# Substitutions in a minibinder against ribosomal protein L7ae

Target, 50S ribosomal protein L7ae from Synergistales: MPLNELASRDRITGCNSVLRMLRAGKVSKIFLSREADPLVLAEIIKEAQKNAIPIEWTEKSLQLGRACAISRKTAAAGLLKK

Starting minibinder, 86 residues: SNVHESDKEFIALPLAMAEVVSLLRKKKYGEIEGVLSDLGSKMSAKKMKAAVRAMKAEALKNGISRKTVEKEVKRAGEKVLAKMPN

The site centred on a helical stretch of the target that included Pro38, Leu39, Leu41, Ala42, Ile45 and Lys46. Beside this largely nonpolar surface lay Trp57 on a strand, and the charged loop residues Arg34, Asp37 and Glu59.

Helix 1 of the starting binder ran across the site. Its Phe10 rested against target Arg34 and Trp57, while its Pro14, Leu15, Met17, Ala18 and Val21 covered the helical stretch. Helix 3 contributed Glu58, along with Lys61, which formed a salt bridge to target Asp37. All structures and outcomes described here were predicted by a model rather than measured, and real binding may differ.

## Helix 3 and the target's helical stretch

Step 1 put leucine in place of binder Glu58. What this did to predicted binding was improve it greatly. The glutamate, on helix 3, had lain against target Pro38 and Leu39, with its negative charge close to that of target Asp37. Leucine kept both nonpolar contacts and removed the repulsion, which probably explained the gain. Elsewhere, binder Asp7 met target Trp57, and binder Val21 left target Leu39. The variant became the parent, meaning the best design so far and the one in which the next substitutions were made.

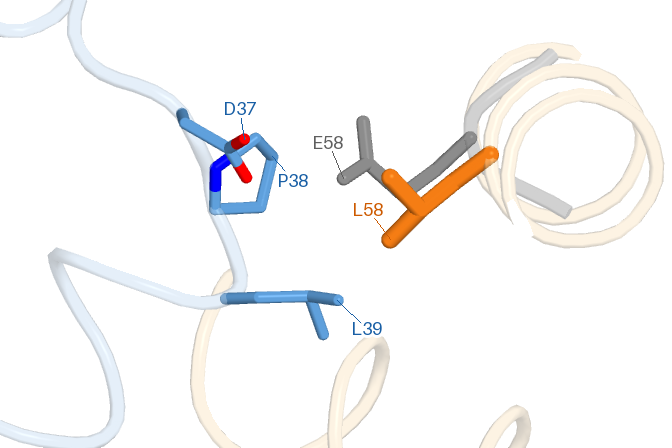
Leucine in place of Glu58 beside target Asp37, Pro38 and Leu39, with the old side chain gray, the new one orange and the target's residues blue. The close-ups each come from a single predicted structure, whose polar contacts are dashed; the text goes by what most predictions agree on, which may be fewer bonds.

Step 2 made two changes to the binder: phenylalanine in place of Leu15 and arginine in place of Lys61. The predicted outcome for binding was a steep decline. The variant could not be placed reliably on the target, so there were no new contacts to read. In the parent, Leu15 fitted against target Ala42, Ile45 and Lys46, whereas Lys61 by now only grazed target Asp37. A rigid ring may have been too bulky at position 15, though the arginine could not be cleared of blame.

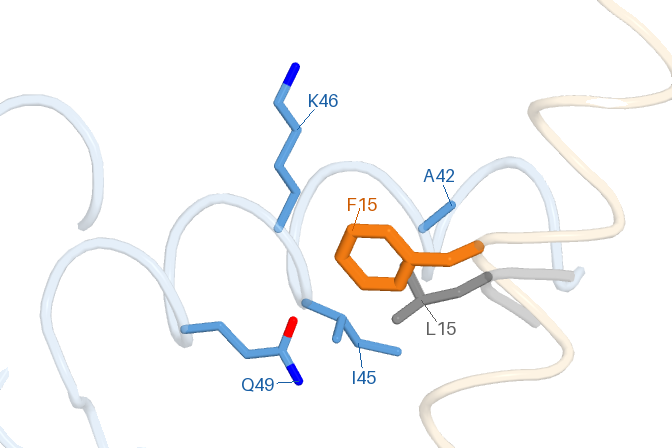
Phenylalanine in place of Leu15, with target Ala42, Ile45, Lys46 and Gln49.

In step 3, with histidine in place of binder Leu58 and serine in place of Asn62, the modelled complex seemed far more loosely bound than the parent. No dependable arrangement emerged. Leu58 had covered target Pro38 and Leu39, and Asn62 had just brushed that same Leu39. A polar ring was plausibly a poor partner for this nonpolar patch, but its effect was not separated from that of the serine.

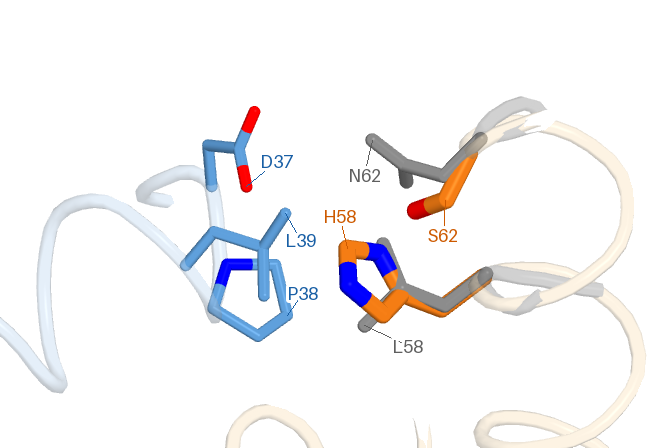
Histidine in place of Leu58 and serine in place of Asn62, laid onto the parent's pose near target Asp37, Pro38 and Leu39.

## Helix 1 across the site

In step 4, with methionine in place of Asp7 and arginine in place of Leu15, the binder was expected to bind far less tightly. Its position on the target became uncertain. Asp7 had leaned on target Trp57, and Leu15 on the target's helix. Bringing a charged group toward target Ala42 and Ile45 could have been costly, since neither side chain can replace the water around a charge. The methionine may also have contributed.

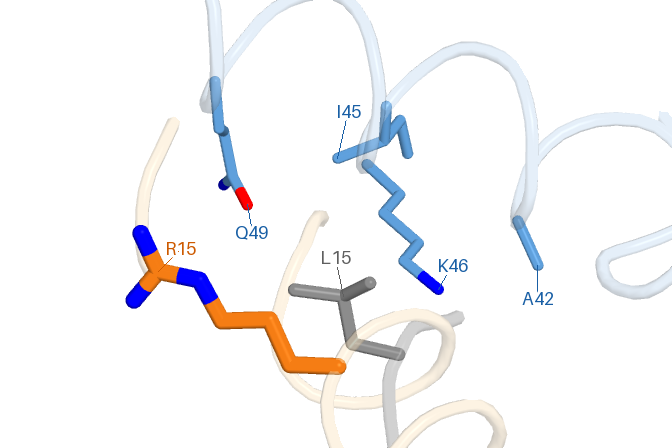
Arginine in place of Leu15, with target Ala42, Ile45, Lys46 and Gln49.

Step 5 put proline in place of binder Phe10 and glycine in place of Leu15. In terms of predicted binding, the variant was severely impaired, and the model settled on no trustworthy complex. The substitutions removed both the ring that met target Arg34 and Trp57 and the side chain that met target Ala42, Ile45 and Lys46. Proline and glycine also tend to destabilize helices, so helix 1 itself may have suffered.

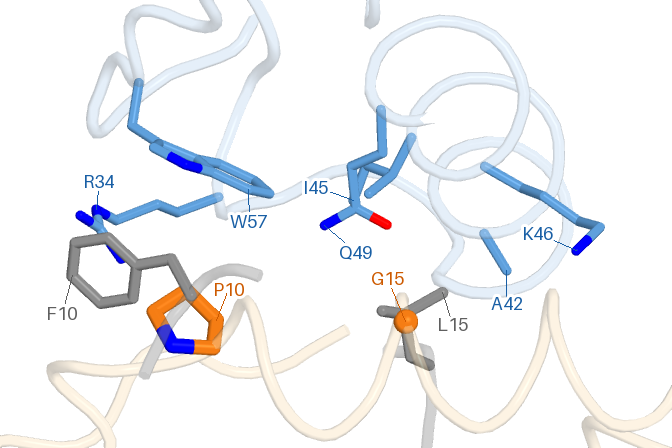
Proline in place of Phe10 and glycine in place of Leu15, with target Arg34, Ala42, Ile45, Lys46 and Trp57.

Step 6 put methionine in place of binder Phe10 and isoleucine in place of Ala18. What this pair did to computed binding, relative to the parent, was reduce it sharply. Met10 still reached target Arg34 and Trp57. Ala18 had made only glancing contact with target Leu39 and Ala42, whereas isoleucine pressed on target Ala42, Glu43 and Lys46.

Neighbouring contacts shifted too. Binder Met17 moved from target Pro38 to Leu39, and binder Leu13 took up Pro38. Binder Pro14 lost target Leu41, and binder Leu15 lost target Ala42. Added bulk at position 18 may have displaced the helix, or the flat ring at position 10 may have been missed.

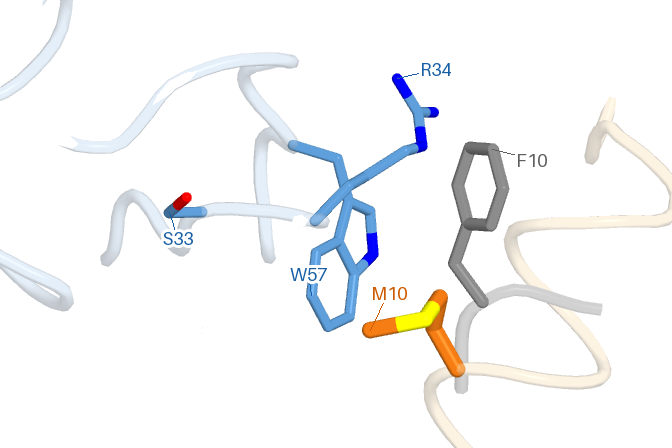
Methionine in place of Phe10, with target Ser33, Arg34 and Trp57.

Step 7 made a single change to the binder: valine in place of Leu15. The outcome was a large decline in predicted binding. Valine still touched target Ala42 and Ile45 but fell short of Lys46, and binder Asp7 came away from target Trp57. Being nonpolar was evidently not enough at position 15. The longer reach of leucine probably mattered, as perhaps did its greater preference for a helix.

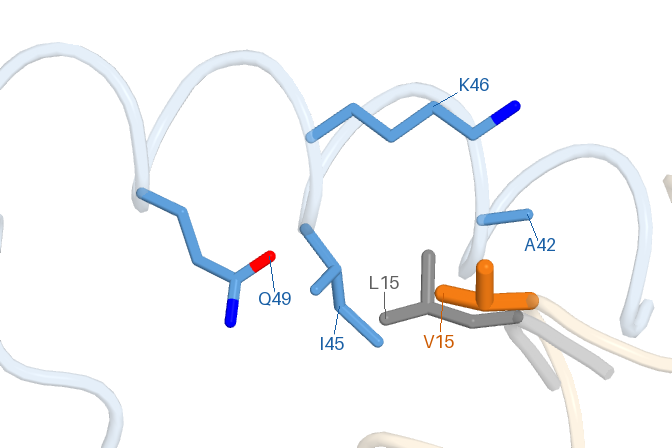
Valine in place of Leu15, with target Ala42, Ile45, Lys46 and Gln49.

In step 8, with threonine in place of binder Ile11 and aspartate in place of Ala54, the modelled complex seemed more tightly bound. Ile11 had only skimmed target Ile45, Gln49, Ile55 and Trp57. Threonine settled against Ile45 and formed a hydrogen bond to Trp57, its methyl and hydroxyl groups suiting a spot with both nonpolar and polar partners. Position 54, on helix 3, had no lasting target contact before or after. The contacts thus pointed to threonine, although neither substitution was tested alone. Both were carried forward into the new parent.

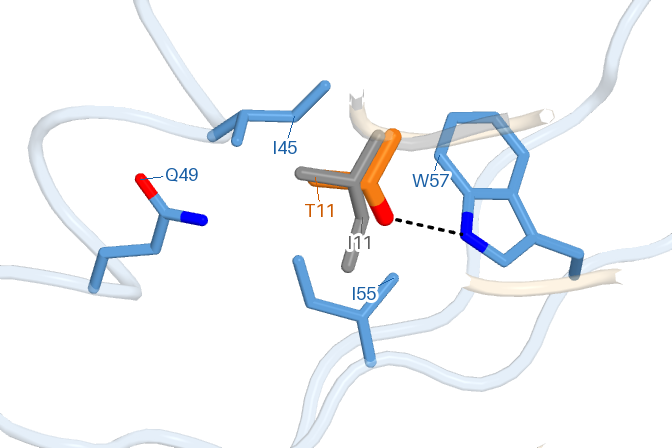
Threonine in place of Ile11, with target Ile45, Gln49, Ile55 and Trp57.

## The binder's N-terminal loop and the helices beyond it

In step 9, with tyrosine in place of Glu5 and valine in place of Pro14, the binder was expected to bind more tightly. Glu5, in the loop before helix 1, had made no consistent contact, while Tyr5 formed a backbone hydrogen bond with target Arg34. Pro14 had touched target Pro38, Leu41 and Ile45 in the parent, and valine added Ala42 to these.

Binder His4 also gained a hydrogen bond to target Glu59, binder Asp7 formed a salt bridge with target Arg34, and binder Val21 returned to target Leu39. Valine, which has the backbone amide hydrogen that proline lacks, may have made helix 1 more regular, but the credit belonged to the pair. This variant became the parent.

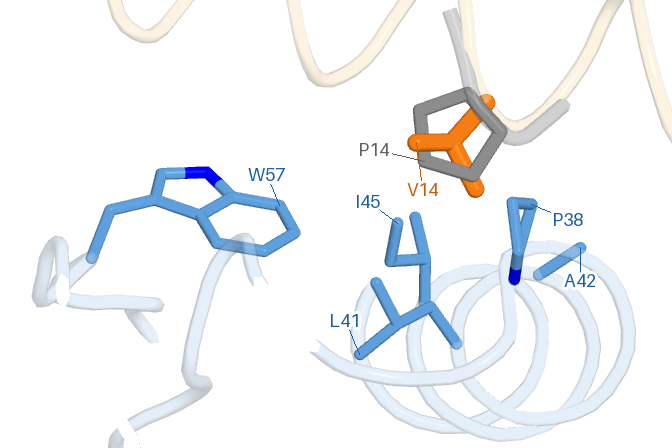
Valine in place of Pro14, with target Pro38, Leu41, Ala42, Ile45 and Trp57.

Step 10 put glutamate in place of binder His4 and tryptophan in place of Ser6. Binding-wise, the variant was predicted to be greatly impaired. Position 4 lost its hydrogen bond to target Glu59 and found no other stable partner. Ser6 had lightly touched target Arg34, whereas tryptophan lay against target Trp57, and the backbone bond from binder Tyr5 to Arg34 disappeared. The large ring may have pulled the loop out of position, and target Glu59 may have repelled the new glutamate.

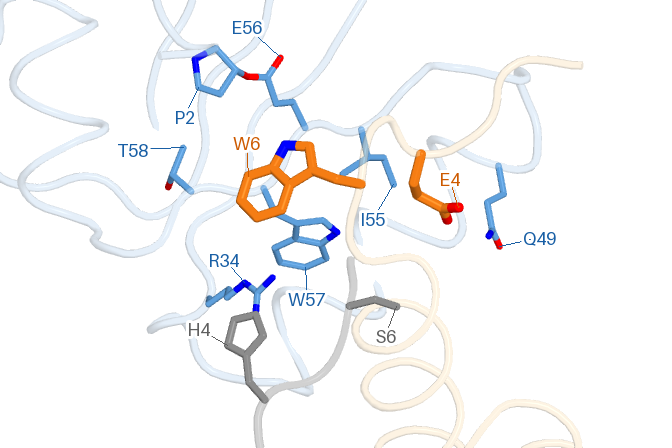
Tryptophan in place of Ser6 and glutamate in place of His4, with the parent laid onto the new pose near target residues including Arg34, Glu56 and Trp57.

Step 11 put leucine in place of binder Tyr5 and glutamine in place of Asn62. What this did to predicted binding was essentially nothing, and the parent was retained. Leucine preserved the bond to target Arg34, as was reasonable for an interaction made through the backbone. The longer Gln62 made fuller contact with target Leu39, while binder His4 lost its bond to target Glu59. These differences were either minor or cancelled out.

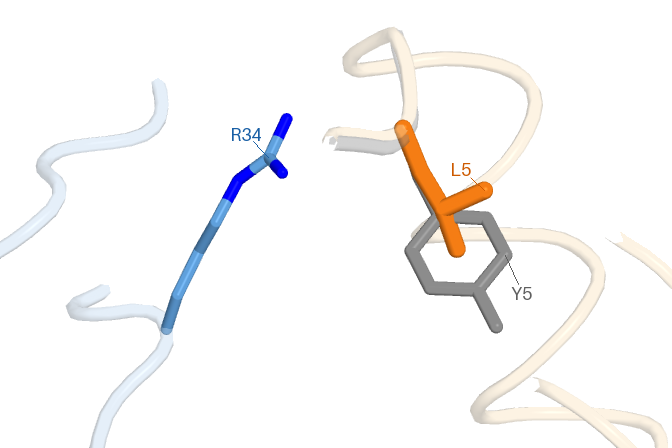
Leucine in place of Tyr5, with target Arg34.

## Helices 1 and 3 around the target's helix

Step 12 made two changes to the binder: methionine in place of Leu15 and isoleucine in place of Asn62. The computed outcome was no appreciable change in binding, so neither was kept. Methionine, long and flexible, reached target Ala42, Ile45 and Lys46 just as leucine had. Ile62, like the asparagine before it, hardly met target Leu39.

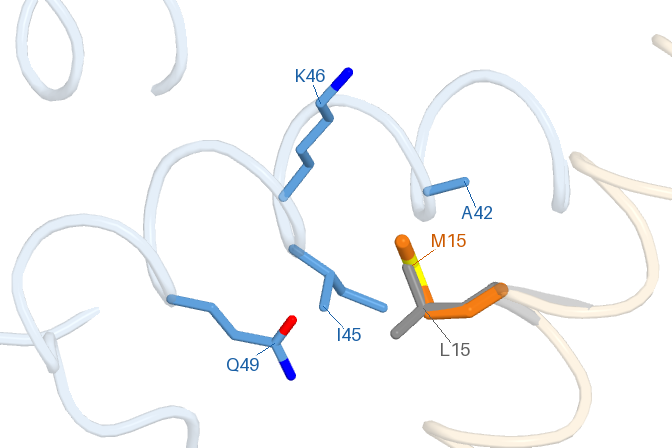
Methionine in place of Leu15, with target Ala42, Ile45, Lys46 and Gln49.

In step 13, with methionine in place of binder Leu15 and tryptophan in place of Asn62, the modelled complex seemed more loosely bound. Met15 again held the leucine's contacts. Trp62 lay against target Asp37 and Leu39 and hydrogen-bonded to Asp37, which also gained a salt bridge from binder Lys61. However, binder Val14 exchanged target Leu41 for Trp57, binder Thr11 stopped resting on target Ile45, and binder His4 lost target Glu59.

Only position 62 distinguished this variant from the previous one, which implicated the tryptophan. Its new contacts apparently came at the expense of the fit along helix 1.

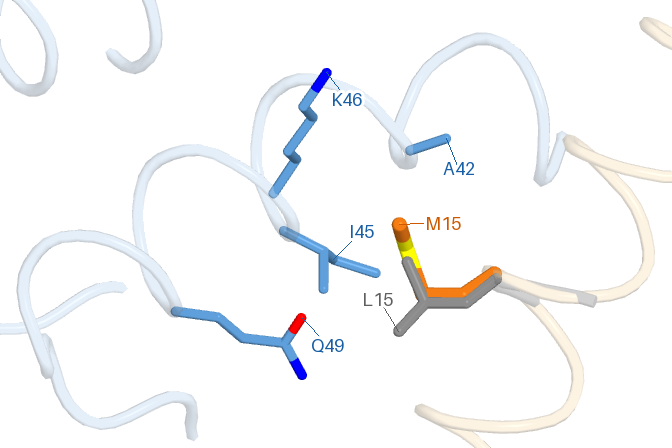
Methionine in place of Leu15 in the Trp62 variant, with target Ala42, Ile45, Lys46 and Gln49.

In step 14, with tryptophan in place of Tyr5 and methionine in place of Leu15, the binder was expected to bind about as tightly as the parent, which stayed in place. Trp5 maintained the backbone bond to target Arg34, and Met15 matched the leucine's contacts. The bond between binder His4 and target Glu59 was again lost without evident cost.

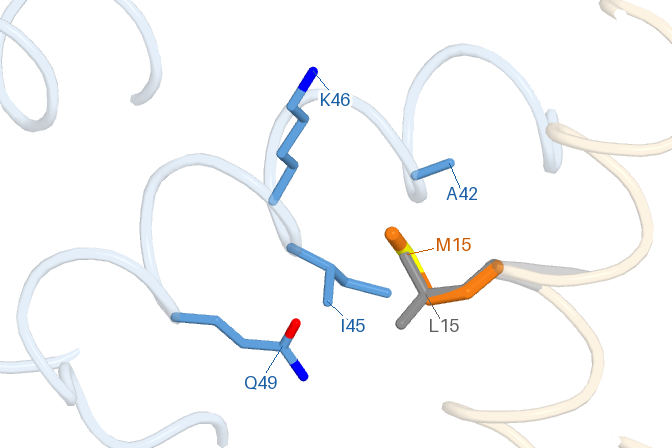
Methionine in place of Leu15 in the Trp5 variant, with target Ala42, Ile45, Lys46 and Gln49.

Step 15 put lysine in place of binder Leu13. In predicted binding, the variant was effectively unchanged, and it was not adopted. Although position 13 belonged to helix 1, neither side chain engaged the target in a sustained way, so the new charge could presumably remain in water.

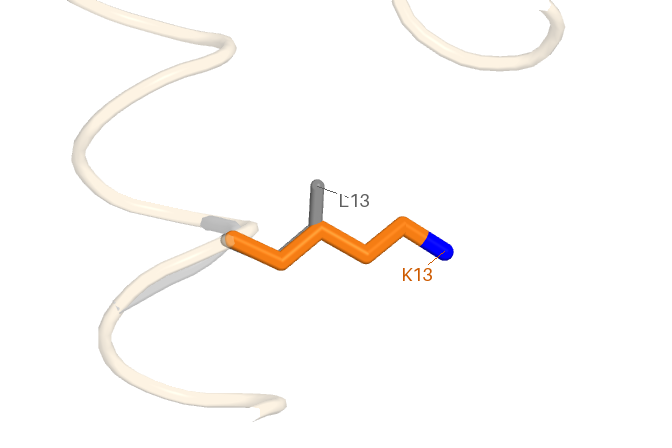
Lysine in place of Leu13, with no target residue near enough to be drawn.

Step 16 put lysine in place of binder Leu15 and arginine in place of Met17. What these did to modelled binding was reduce it. Arg17 kept the methionine's contact with target Pro38. Lys15 still touched target Ile45, but it gave up target Ala42 and Lys46 and instead met target Gln49, forming a hydrogen bond. That bond may have been poor compensation for the lost nonpolar contact, though either new charge could have contributed to the decline.

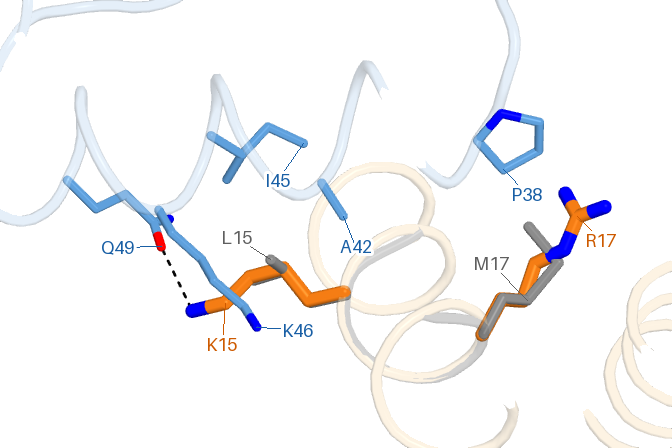
Lysine in place of Leu15 and arginine in place of Met17, with target Pro38, Ala42, Ile45, Lys46 and Gln49.

## Around target Asp37 and Arg34

Step 17 made one change to the binder: valine in place of Leu58. The predicted outcome was about the same binding, and leucine was retained. The shorter valine only brushed target Pro38 and Leu39, while binder Asn62 closed in on Leu39 and binder His4 lost its bond to target Glu59. This tolerance suggested that the gain in step 1 owed more to removing the charge than to the exact shape of leucine.

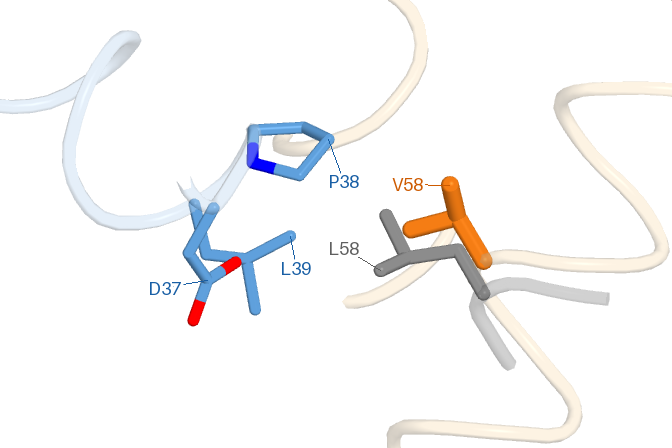
Valine in place of Leu58, with target Asp37, Pro38 and Leu39.

In step 18, with threonine in place of binder Ser6, the modelled complex seemed about as tightly bound as the parent, and the substitution was not kept. Where serine had scarcely touched target Arg34, threonine made a backbone hydrogen bond to it. Binder His4 meanwhile lost its bond to target Glu59, so the loop appeared to trade one polar contact for another.

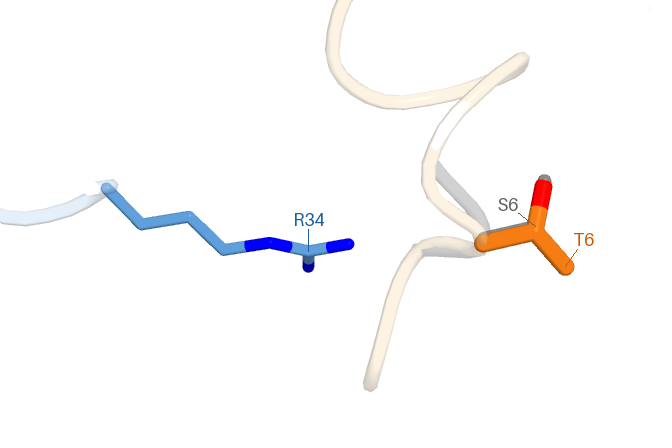
Threonine in place of Ser6, with target Arg34.

## The whole interface

The best design overall came from step 9 and was predicted to bind far better than the start. It carried the new residues Tyr5, Thr11, Val14, Asp54 and Leu58.

Its sequence: SNVHYSDKEFTALVLAMAEVVSLLRKKKYGEIEGVLSDLGSKMSAKKMKAAVRDMKALALKNGISRKTVEKEVKRAGEKVLAKMPN

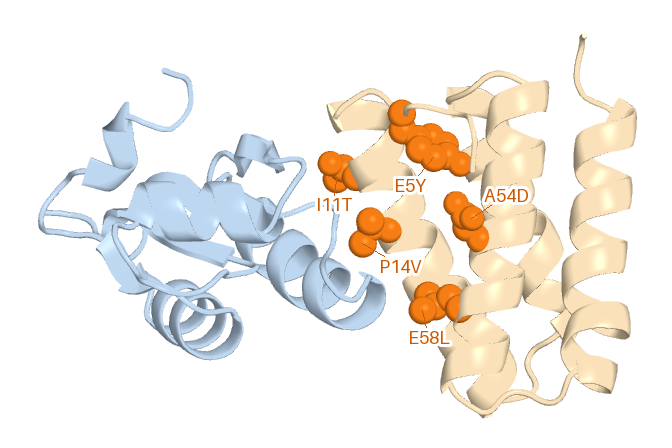
The whole complex of the best design, with the target pale blue, the binder pale orange and the side chains that differ from the start as orange spheres.

The predictions favored a binder whose helix 1 presented a closely fitted, mostly nonpolar face. Position 15 called for a long, uncharged, nonaromatic side chain spanning target Ala42, Ile45 and Lys46, with leucine and methionine both serving. Valine there was much worse, as were paired substitutions that included phenylalanine, arginine or glycine, and a pair including lysine also lost ground. On evidence from pairs alone, the favored face had phenylalanine at 10 against target Arg34 and Trp57, threonine at 11 bonded to Trp57, valine at 14 on the target's helix and a small residue at 18. Binder Met17 and Val21 extended it over target Pro38 and Leu39.

On helix 3, the predictions favored an aliphatic residue at position 58 and disfavored a negative charge there, beside target Asp37. Near the N-terminus, the preferred designs held target Arg34 through binder Asp7 and the backbone of position 5, where several side chains were accepted, while the bond from binder His4 appeared dispensable. Added bulk at binder positions 6, 18 and 62 called for caution: variants with tryptophan at 6 or 62, or isoleucine at 18, made new contacts but disturbed existing ones and were predicted to bind less well.